Q: Which surface does the nanobody cover on this target, a VRR-NUC domain-containing protein from an uncultured Caudovirales phage?

Target: MHQFIHVRVPVGKRLPMTVSEKIFQDQVIKVARMQQWLVFHASPSSPRPGVWRSDGNGFPDLVLVSTSVPSRGVIFCELKTAEGKLSAEQEKYARCLINAGIEYHLWRPRDLDAIAARLGRQAKIQ

Starting nanobody: QVQLQESGGGLVQAGGSLRLSCAASGNTFSLNTMGWYRQAPGKEREFVAAILPSGTPLYADSVKGRFTISRDNAKNTVYLQMNSLKPEDTAVYYCASNAGKYWGQGTQVTVSS

This is the structural model for those sequences.
């Protein structure tokens, strides 16, 4: 008798986002939307119980796509608290994105002024 | 337009150290991701290290723990400190700006066994 095997992919080891990290993320998303970026918010590191995930470990928190100023392009960014560090998988994505010529940032709350400048409609073309 | 000039290459014995420098022209240096790539004869160019505008460094697995990238925005200069060099590190090293949009002419690094 032939048996069909279901392979379940375990949820990755991403830690839950802290309250201060979530507040920072919400601030970045709000600025991006106000400045006419489409925002793709990657899945949270702590999915609800019972949900199976296939991939996404280490993928950056946000992808920002400019709508009204095409020269601003596309940004992949990771959001961390002041002391937060990239995981090994997050670092691999960062290296590969940079090597592929894609704009990538690691942003922290202290970077809010630079974030607002980069996301503004007057941002300089890179 | 950005001009990049590498320096600091040379011949060194395995286990030795070299420090590469890259001077950039222009007034947008502090906004750019800066990086080092290398190419051995007959091989594809490969990523070595990058440093984000924030100062956060990133490394290829093959150099992690041995190489250190840094930047001095006041001097428009990026550095690559290379320690514990191995023969397989032999290559032309290129400074790059803006994810490879601008390249220097390269500096030869040769590590003898």

A: The site spans a helix, an adjoining loop and strand, and the chain's C-terminal end, though the starting design has no reliable placement. Structures and binding effects here are computed estimates, not measurements. Numbering runs sequentially along each chain, without an antibody scheme.

Q: The first trial combines L52I and S54R in CDR2 with K101R in CDR3, none at a position with established contacts. Could they weaken the interaction?

A: Yes, they are predicted to weaken it. This variant also lacks a dependable pose, so contacts cannot explain the decline. The starting design remains the current lead.

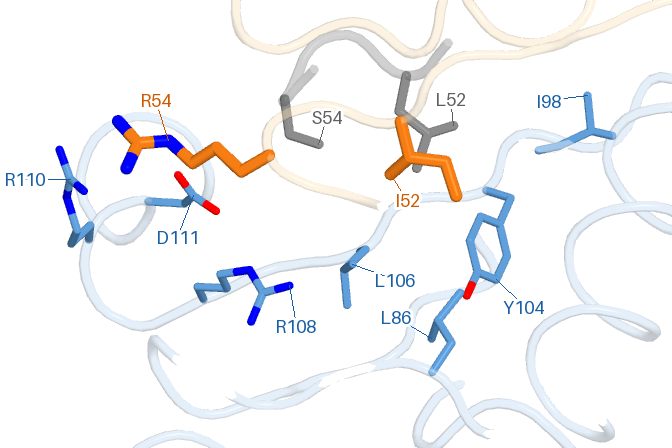
L52I and S54R near target Tyr104, Leu106 and Asp111, with old side chains gray, new ones orange and target residues blue. The close-ups each come from a single predicted structure, whose polar contacts are dashed; a bond that most other predictions lack is treated as absent in the text.

Q: L58F replaces a CDR2 leucine with no established contacts. Is it positive, negative or null for affinity?

A: Positive, by prediction, and it becomes the current lead. The nanobody now settles into place, with Phe58 against target Leu86, Glu91, Ala94, Arg95, Ile98 and Tyr104. The broad ring probably fills a patch formed by nonpolar residues and the carbon stems of charged ones.

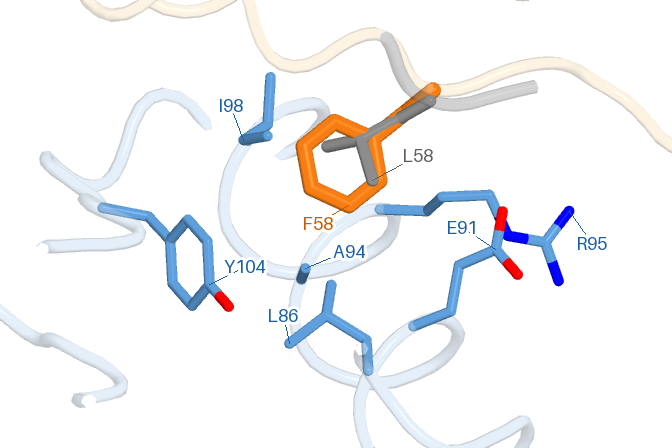
L58F among target Leu86, Glu91, Ala94, Arg95, Ile98 and Tyr104.

Q: Next come L52F and K101R. Binder Leu52 rests on target Ile98, Tyr104, His105 and Leu106, and binder Lys101 on target Gln126. Improvement or regression?

A: A large predicted regression, with no trustworthy pose. A rigid ring may fit the strand less well than leucine, but K101R could also contribute.

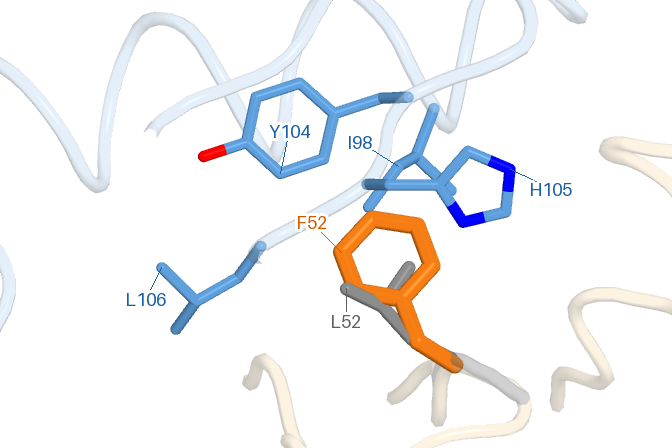
L52F laid onto the earlier pose, beside target Ile98, Tyr104, His105 and Leu106.

Q: Consider T28L, L52M and F58V. In the binder, CDR1's Thr28 hydrogen-bonds to target Gln126, Leu52 lies on the strand, and Phe58 covers the patch around target Ile98. Worth synthesizing for tighter binding?

A: No, it is expected to bind far worse, and its placement becomes uncertain. Leucine cannot keep threonine's side-chain hydrogen bond, methionine is more flexible than leucine, and valine is much smaller than phenylalanine. Any could be responsible.

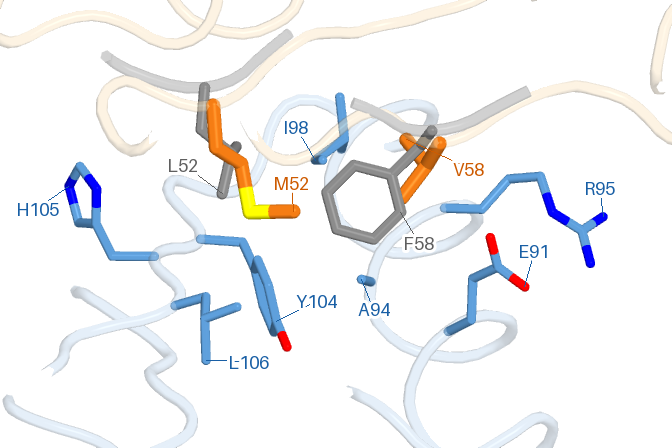
F58V and L52M near target Arg95, Ile98, Tyr104 and His105.

Q: Binder Thr33, in CDR1, only grazes target Ile98 and Tyr104. Is T33A a gain, loss or wash?

A: A large predicted loss, leaving no settled pose. Such light contacts hardly explain it; threonine may help support the neighbouring binding loops.

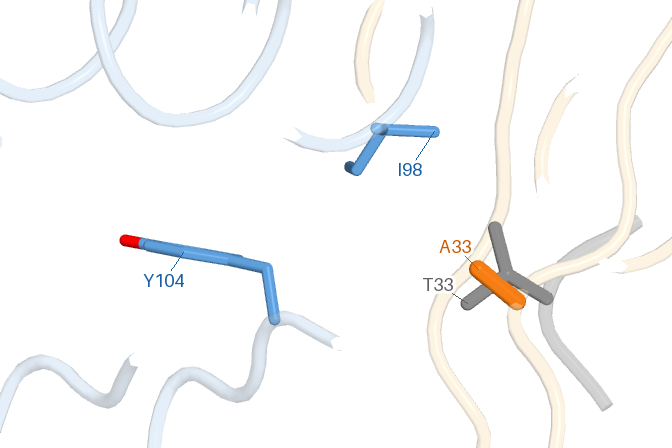
T33A beside target Ile98 and Tyr104.

Q: Binder Pro53, in CDR2, leans on target His105, while Phe58 covers the helix patch. Could P53N with F58Q weaken binding?

A: Yes, severely, according to the prediction, which no longer places the nanobody reliably. Losing proline may loosen the loop, and glutamine brings a polar amide to a largely nonpolar patch. Their effects cannot be separated.

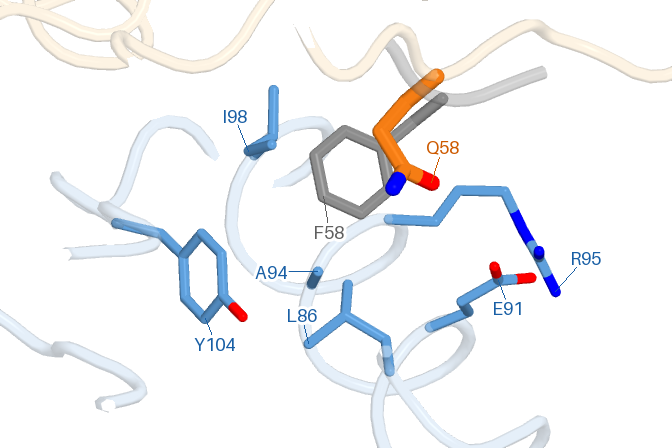
F58Q among target Leu86, Ala94, Arg95, Ile98 and Tyr104.

Q: Binder Asn27, in CDR1, hydrogen-bonds to target Gln126. How does N27S rate for affinity?

A: Null, most likely, in the model. The shorter serine just brushes Gln126, suggesting that this hydrogen bond contributes little. The current lead stays.

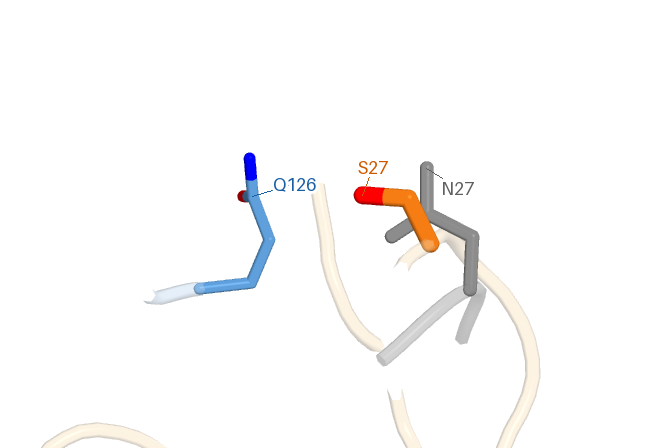
N27S beside target Gln126.

Q: F58Y adds a hydroxyl to the binder ring lying against target Leu86, Ile98, Tyr104 and their neighbours. Improvement or regression?

A: A steep predicted regression, and the pose is no longer credible. This lone substitution suggests that the patch lacks room or a hydrogen-bond partner for the hydroxyl. Being aromatic is apparently not enough.

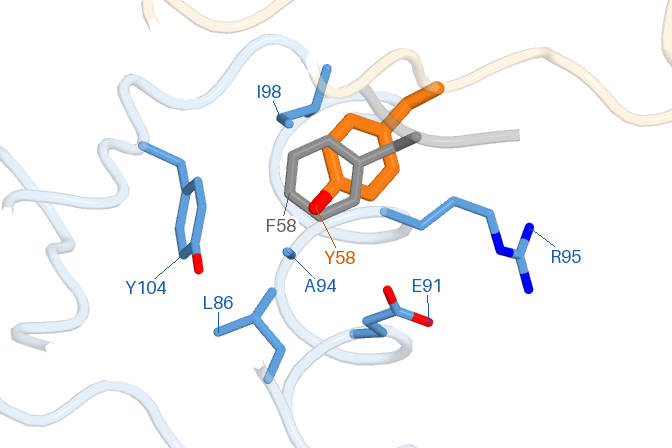
F58Y among target Leu86, Glu91, Ala94, Arg95, Ile98 and Tyr104.

Q: N27I, N32T and T33Y all alter CDR1. Binder Asn27 hydrogen-bonds to target Gln126, Asn32 skims Ile125 and Gln126, and Thr33 skims Ile98 and Tyr104. Is this variant worth making?

A: No, predicted binding is far worse, with no clear placement. Since alanine also fares badly at 33, that position may need threonine's particular shape, although this trial does not isolate T33Y.

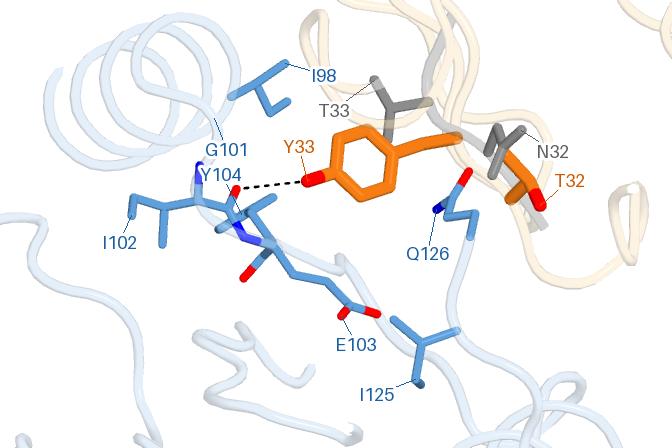
T33Y and N32T near target Ile98, Tyr104, Ile125 and Gln126.

Q: Take L31F, L52E and K101P. Binder Leu31, in CDR1, brushes target Lys124, Leu52 rests on the strand, and Lys101 meets Gln126. Gain, loss or wash?

A: A heavy computed loss, without a convincing pose. Glutamate would put a charge against nonpolar side chains, and proline could distort CDR3, but no single substitution can be blamed.

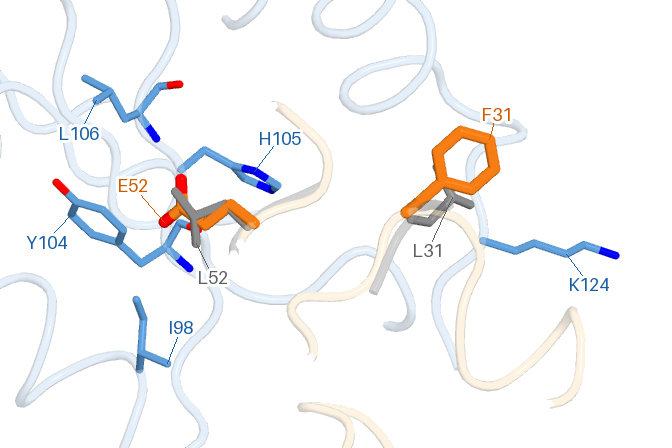
L31F and L52E laid onto the earlier pose, near target Ile98, Tyr104, Leu106 and Lys124.

Q: Binder Phe58 fills the helix patch, and its CDR3 residue Asn98 hydrogen-bonds to the backbone of target Gln126. Could F58M with N98V weaken the interaction?

A: Yes, a sharp weakening is predicted, and the docking becomes unreliable. Methionine is nonpolar but lacks a flat ring, while valine lacks asparagine's amide. Either might matter.

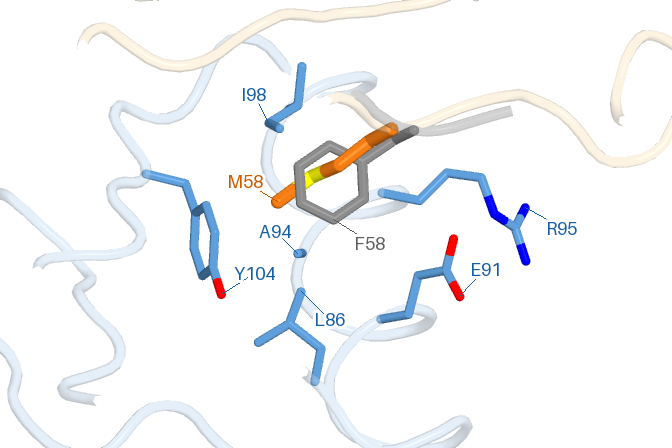
F58M among target Leu86, Ala94, Arg95, Ile98 and Tyr104.

Q: Binder Tyr59, in CDR2, makes only glancing contact with target Arg95. Is Y59R positive, negative or null?

A: Null, as modelled, so it is not kept. Arginine makes the same faint contact, suggesting that this side chain lies mostly outside the interface.

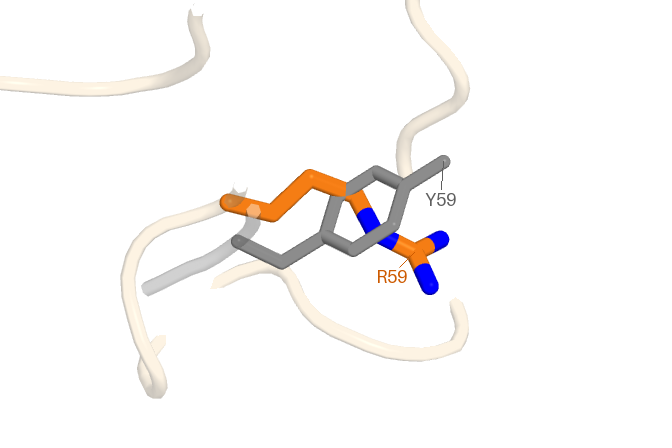
Y59R, with no target residue close enough to be drawn.

Q: Now S54N and A99N. Binder Ser54 lightly touches target Leu106, and binder Ala99, in CDR3, sits against target Asn99. Improvement or regression?

A: A large predicted improvement, and both enter the current lead. Binder Asn54 hydrogen-bonds to target Asp111 and the backbone of Leu106, while binder Asn99 lies against target Gly101 and Ile102. The amide at 54 plausibly reaches partners that serine cannot, though the pair shares the credit.

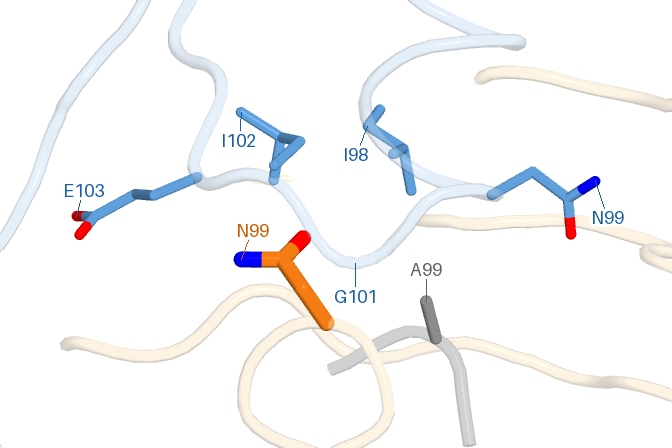
A99N near target Ile98, Asn99, Gly101, Ile102 and Glu103.

Q: Binder Gly55, in CDR2, has no persistent target contact. Is G55S worth synthesizing?

A: Probably not; predicted binding is unchanged, and the current lead stands. Serine finds no steady partner either. Binder Asn98, Lys101 and Tyr102 lose contacts with target Gln126, hinting that these are dispensable.

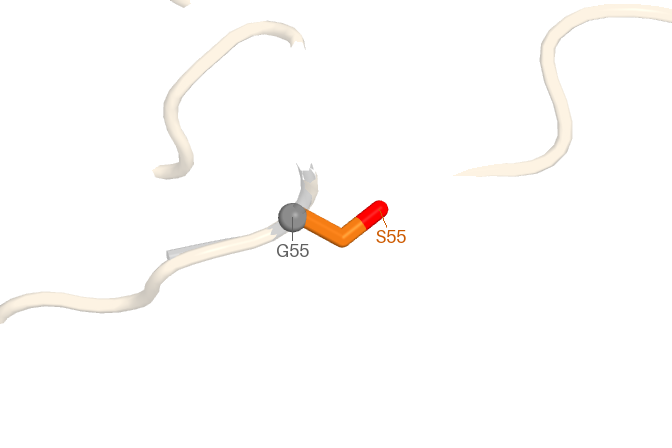
G55S, with no target residue near enough to be shown.

Q: Y59N shrinks the binder tyrosine that grazes target Arg95. Gain, loss or wash?

A: A predicted wash, so Tyr59 stays. Asparagine still grazes Arg95; elsewhere, binder Leu31 settles against target Lys124 and binder Tyr102 leaves Gln126. Position 59 again seems permissive.

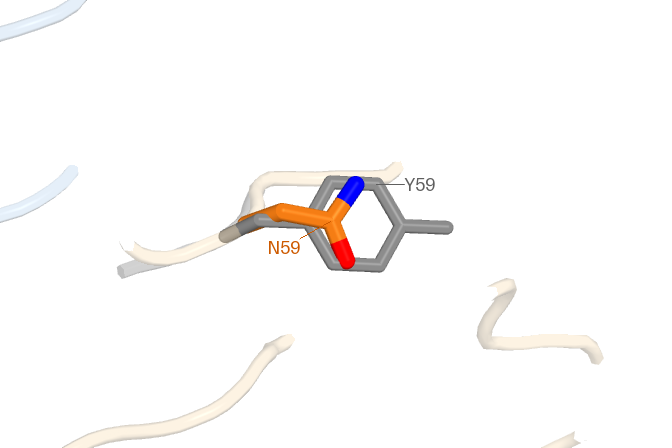
Y59N, with no target residue within drawing range.

Q: Binder Asn99 lies against target Gly101 and Ile102. Could N99L weaken binding?

A: Unlikely; it is predicted to stay similar, and asparagine is retained. Leucine keeps those contacts and adds target Glu103, while binder Asn98, Lys101 and Tyr102 lose theirs with Gln126. The amide at 99 appears unnecessary.

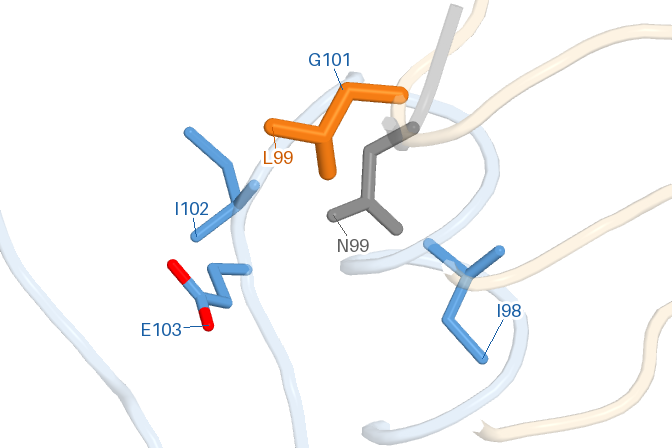
N99L beside target Gly101, Ile102 and Glu103.

Q: This trial joins G55S, N98G and G100N. Binder Gly55 and CDR3's Gly100 have no lasting contacts, while Asn98 rests on target Gln126 and hydrogen-bonds to its backbone. How does the combination rate?

A: Positive for predicted affinity, and all three join the current lead. Binder Asn100 hydrogen-bonds to the backbone of target Ile98 and Asn99 and touches Gly101. Binder Gly98 only skims Gln126, Lys101 leaves it, and Ser55 still has no steady partner.

In the binder's framework, Tyr37 gains a hydrogen bond to the target Ile98 backbone and contact with target Asn99, and Phe47 meets target Arg95. Asn100 may satisfy exposed carbonyls at the helix end, with Gly98 letting the loop adjust. G55S alone looked neutral, which points toward the CDR3 pair without separating them.

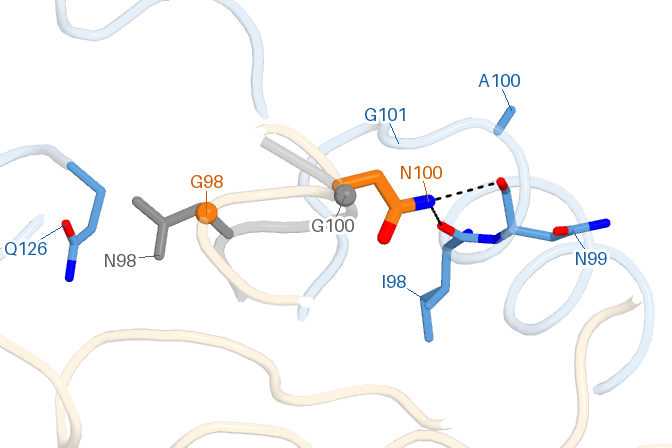
G100N and N98G near target Ile98, Asn99, Gly101 and Gln126.

Q: Binder Leu31 has a faint contact with target Lys124. Is L31E an improvement or a regression?

A: Neither; it is predicted to perform on par and is not adopted. Glu31 forms a salt bridge with target Arg121. Binder Asn32 and Tyr102 gain hydrogen bonds to target Gln126, but Thr28 loses its hold there and Asn32 its packing. These exchanges may cancel, and exposed salt bridges often add little.

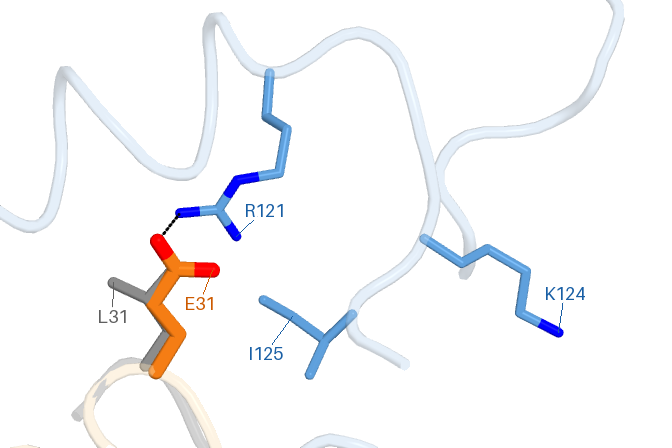
L31E near target Arg121, Lys124 and Ile125.

Q: Binder Asn54 hydrogen-bonds to target Asp111 and the Leu106 backbone. Is N54Y worth making?

A: No, it is expected to bind much worse. Tyrosine rests on target Ala114 and forms neither bond. Binder Tyr37 also loses its hydrogen bond to target Ile98, and binder Ala50 its packing there. The bulky ring probably displaces the nanobody as well as removing a polar anchor.

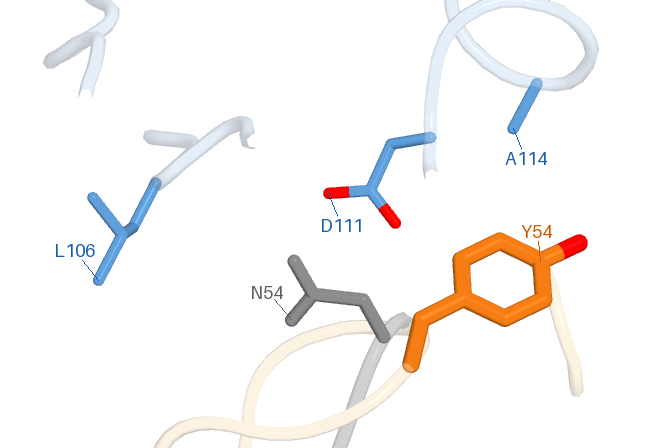
N54Y near target Leu106, Asp111 and Ala114.

Q: Which design comes out best overall?

A: The one carrying S54N, G55S, L58F, N98G, A99N and G100N. Its predicted binding is far better than the start's, with a confidently modelled interface.

Final sequence: QVQLQESGGGLVQAGGSLRLSCAASGNTFSLNTMGWYRQAPGKEREFVAAILPNSTPFYADSVKGRFTISRDNAKNTVYLQMNSLKPEDTAVYYCASGNNKYWGQGTQVTVSS

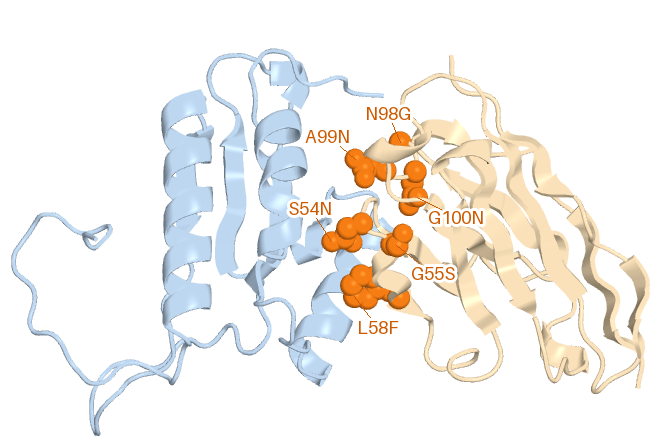
The whole final complex, with the target pale blue, the binder pale orange and side chains that differ from the start as orange spheres.

Q: What does this target want from a binder?

A: The predictions favor phenylalanine at binder position 58, covering the patch around target Leu86, Ile98 and Tyr104, and a compact amide at 54, bonding to Asp111 and the Leu106 backbone. They favor keeping Thr33, and also Leu52 and Pro53 against the strand, though those two change only in combinations. In CDR3, they favor Asn100 bonding to the helix end, accompanied by Gly98, while 99 accepts asparagine or leucine.

The modelled framework contributes too: binder Tyr37 and Phe47 meet the helix, and Asp61 and Lys64 form salt bridges with target Arg95 and Glu91 respectively, although Lys64 also sits near the like-charged Arg95.

Binder positions 27, 31, 55 and 59 tolerate some change, and individual contacts with target Gln126 seem expendable. The predictions argue against even an added hydroxyl on the ring at 58, a bulky ring at 54, and trimming Thr33 merely because it makes so little contact.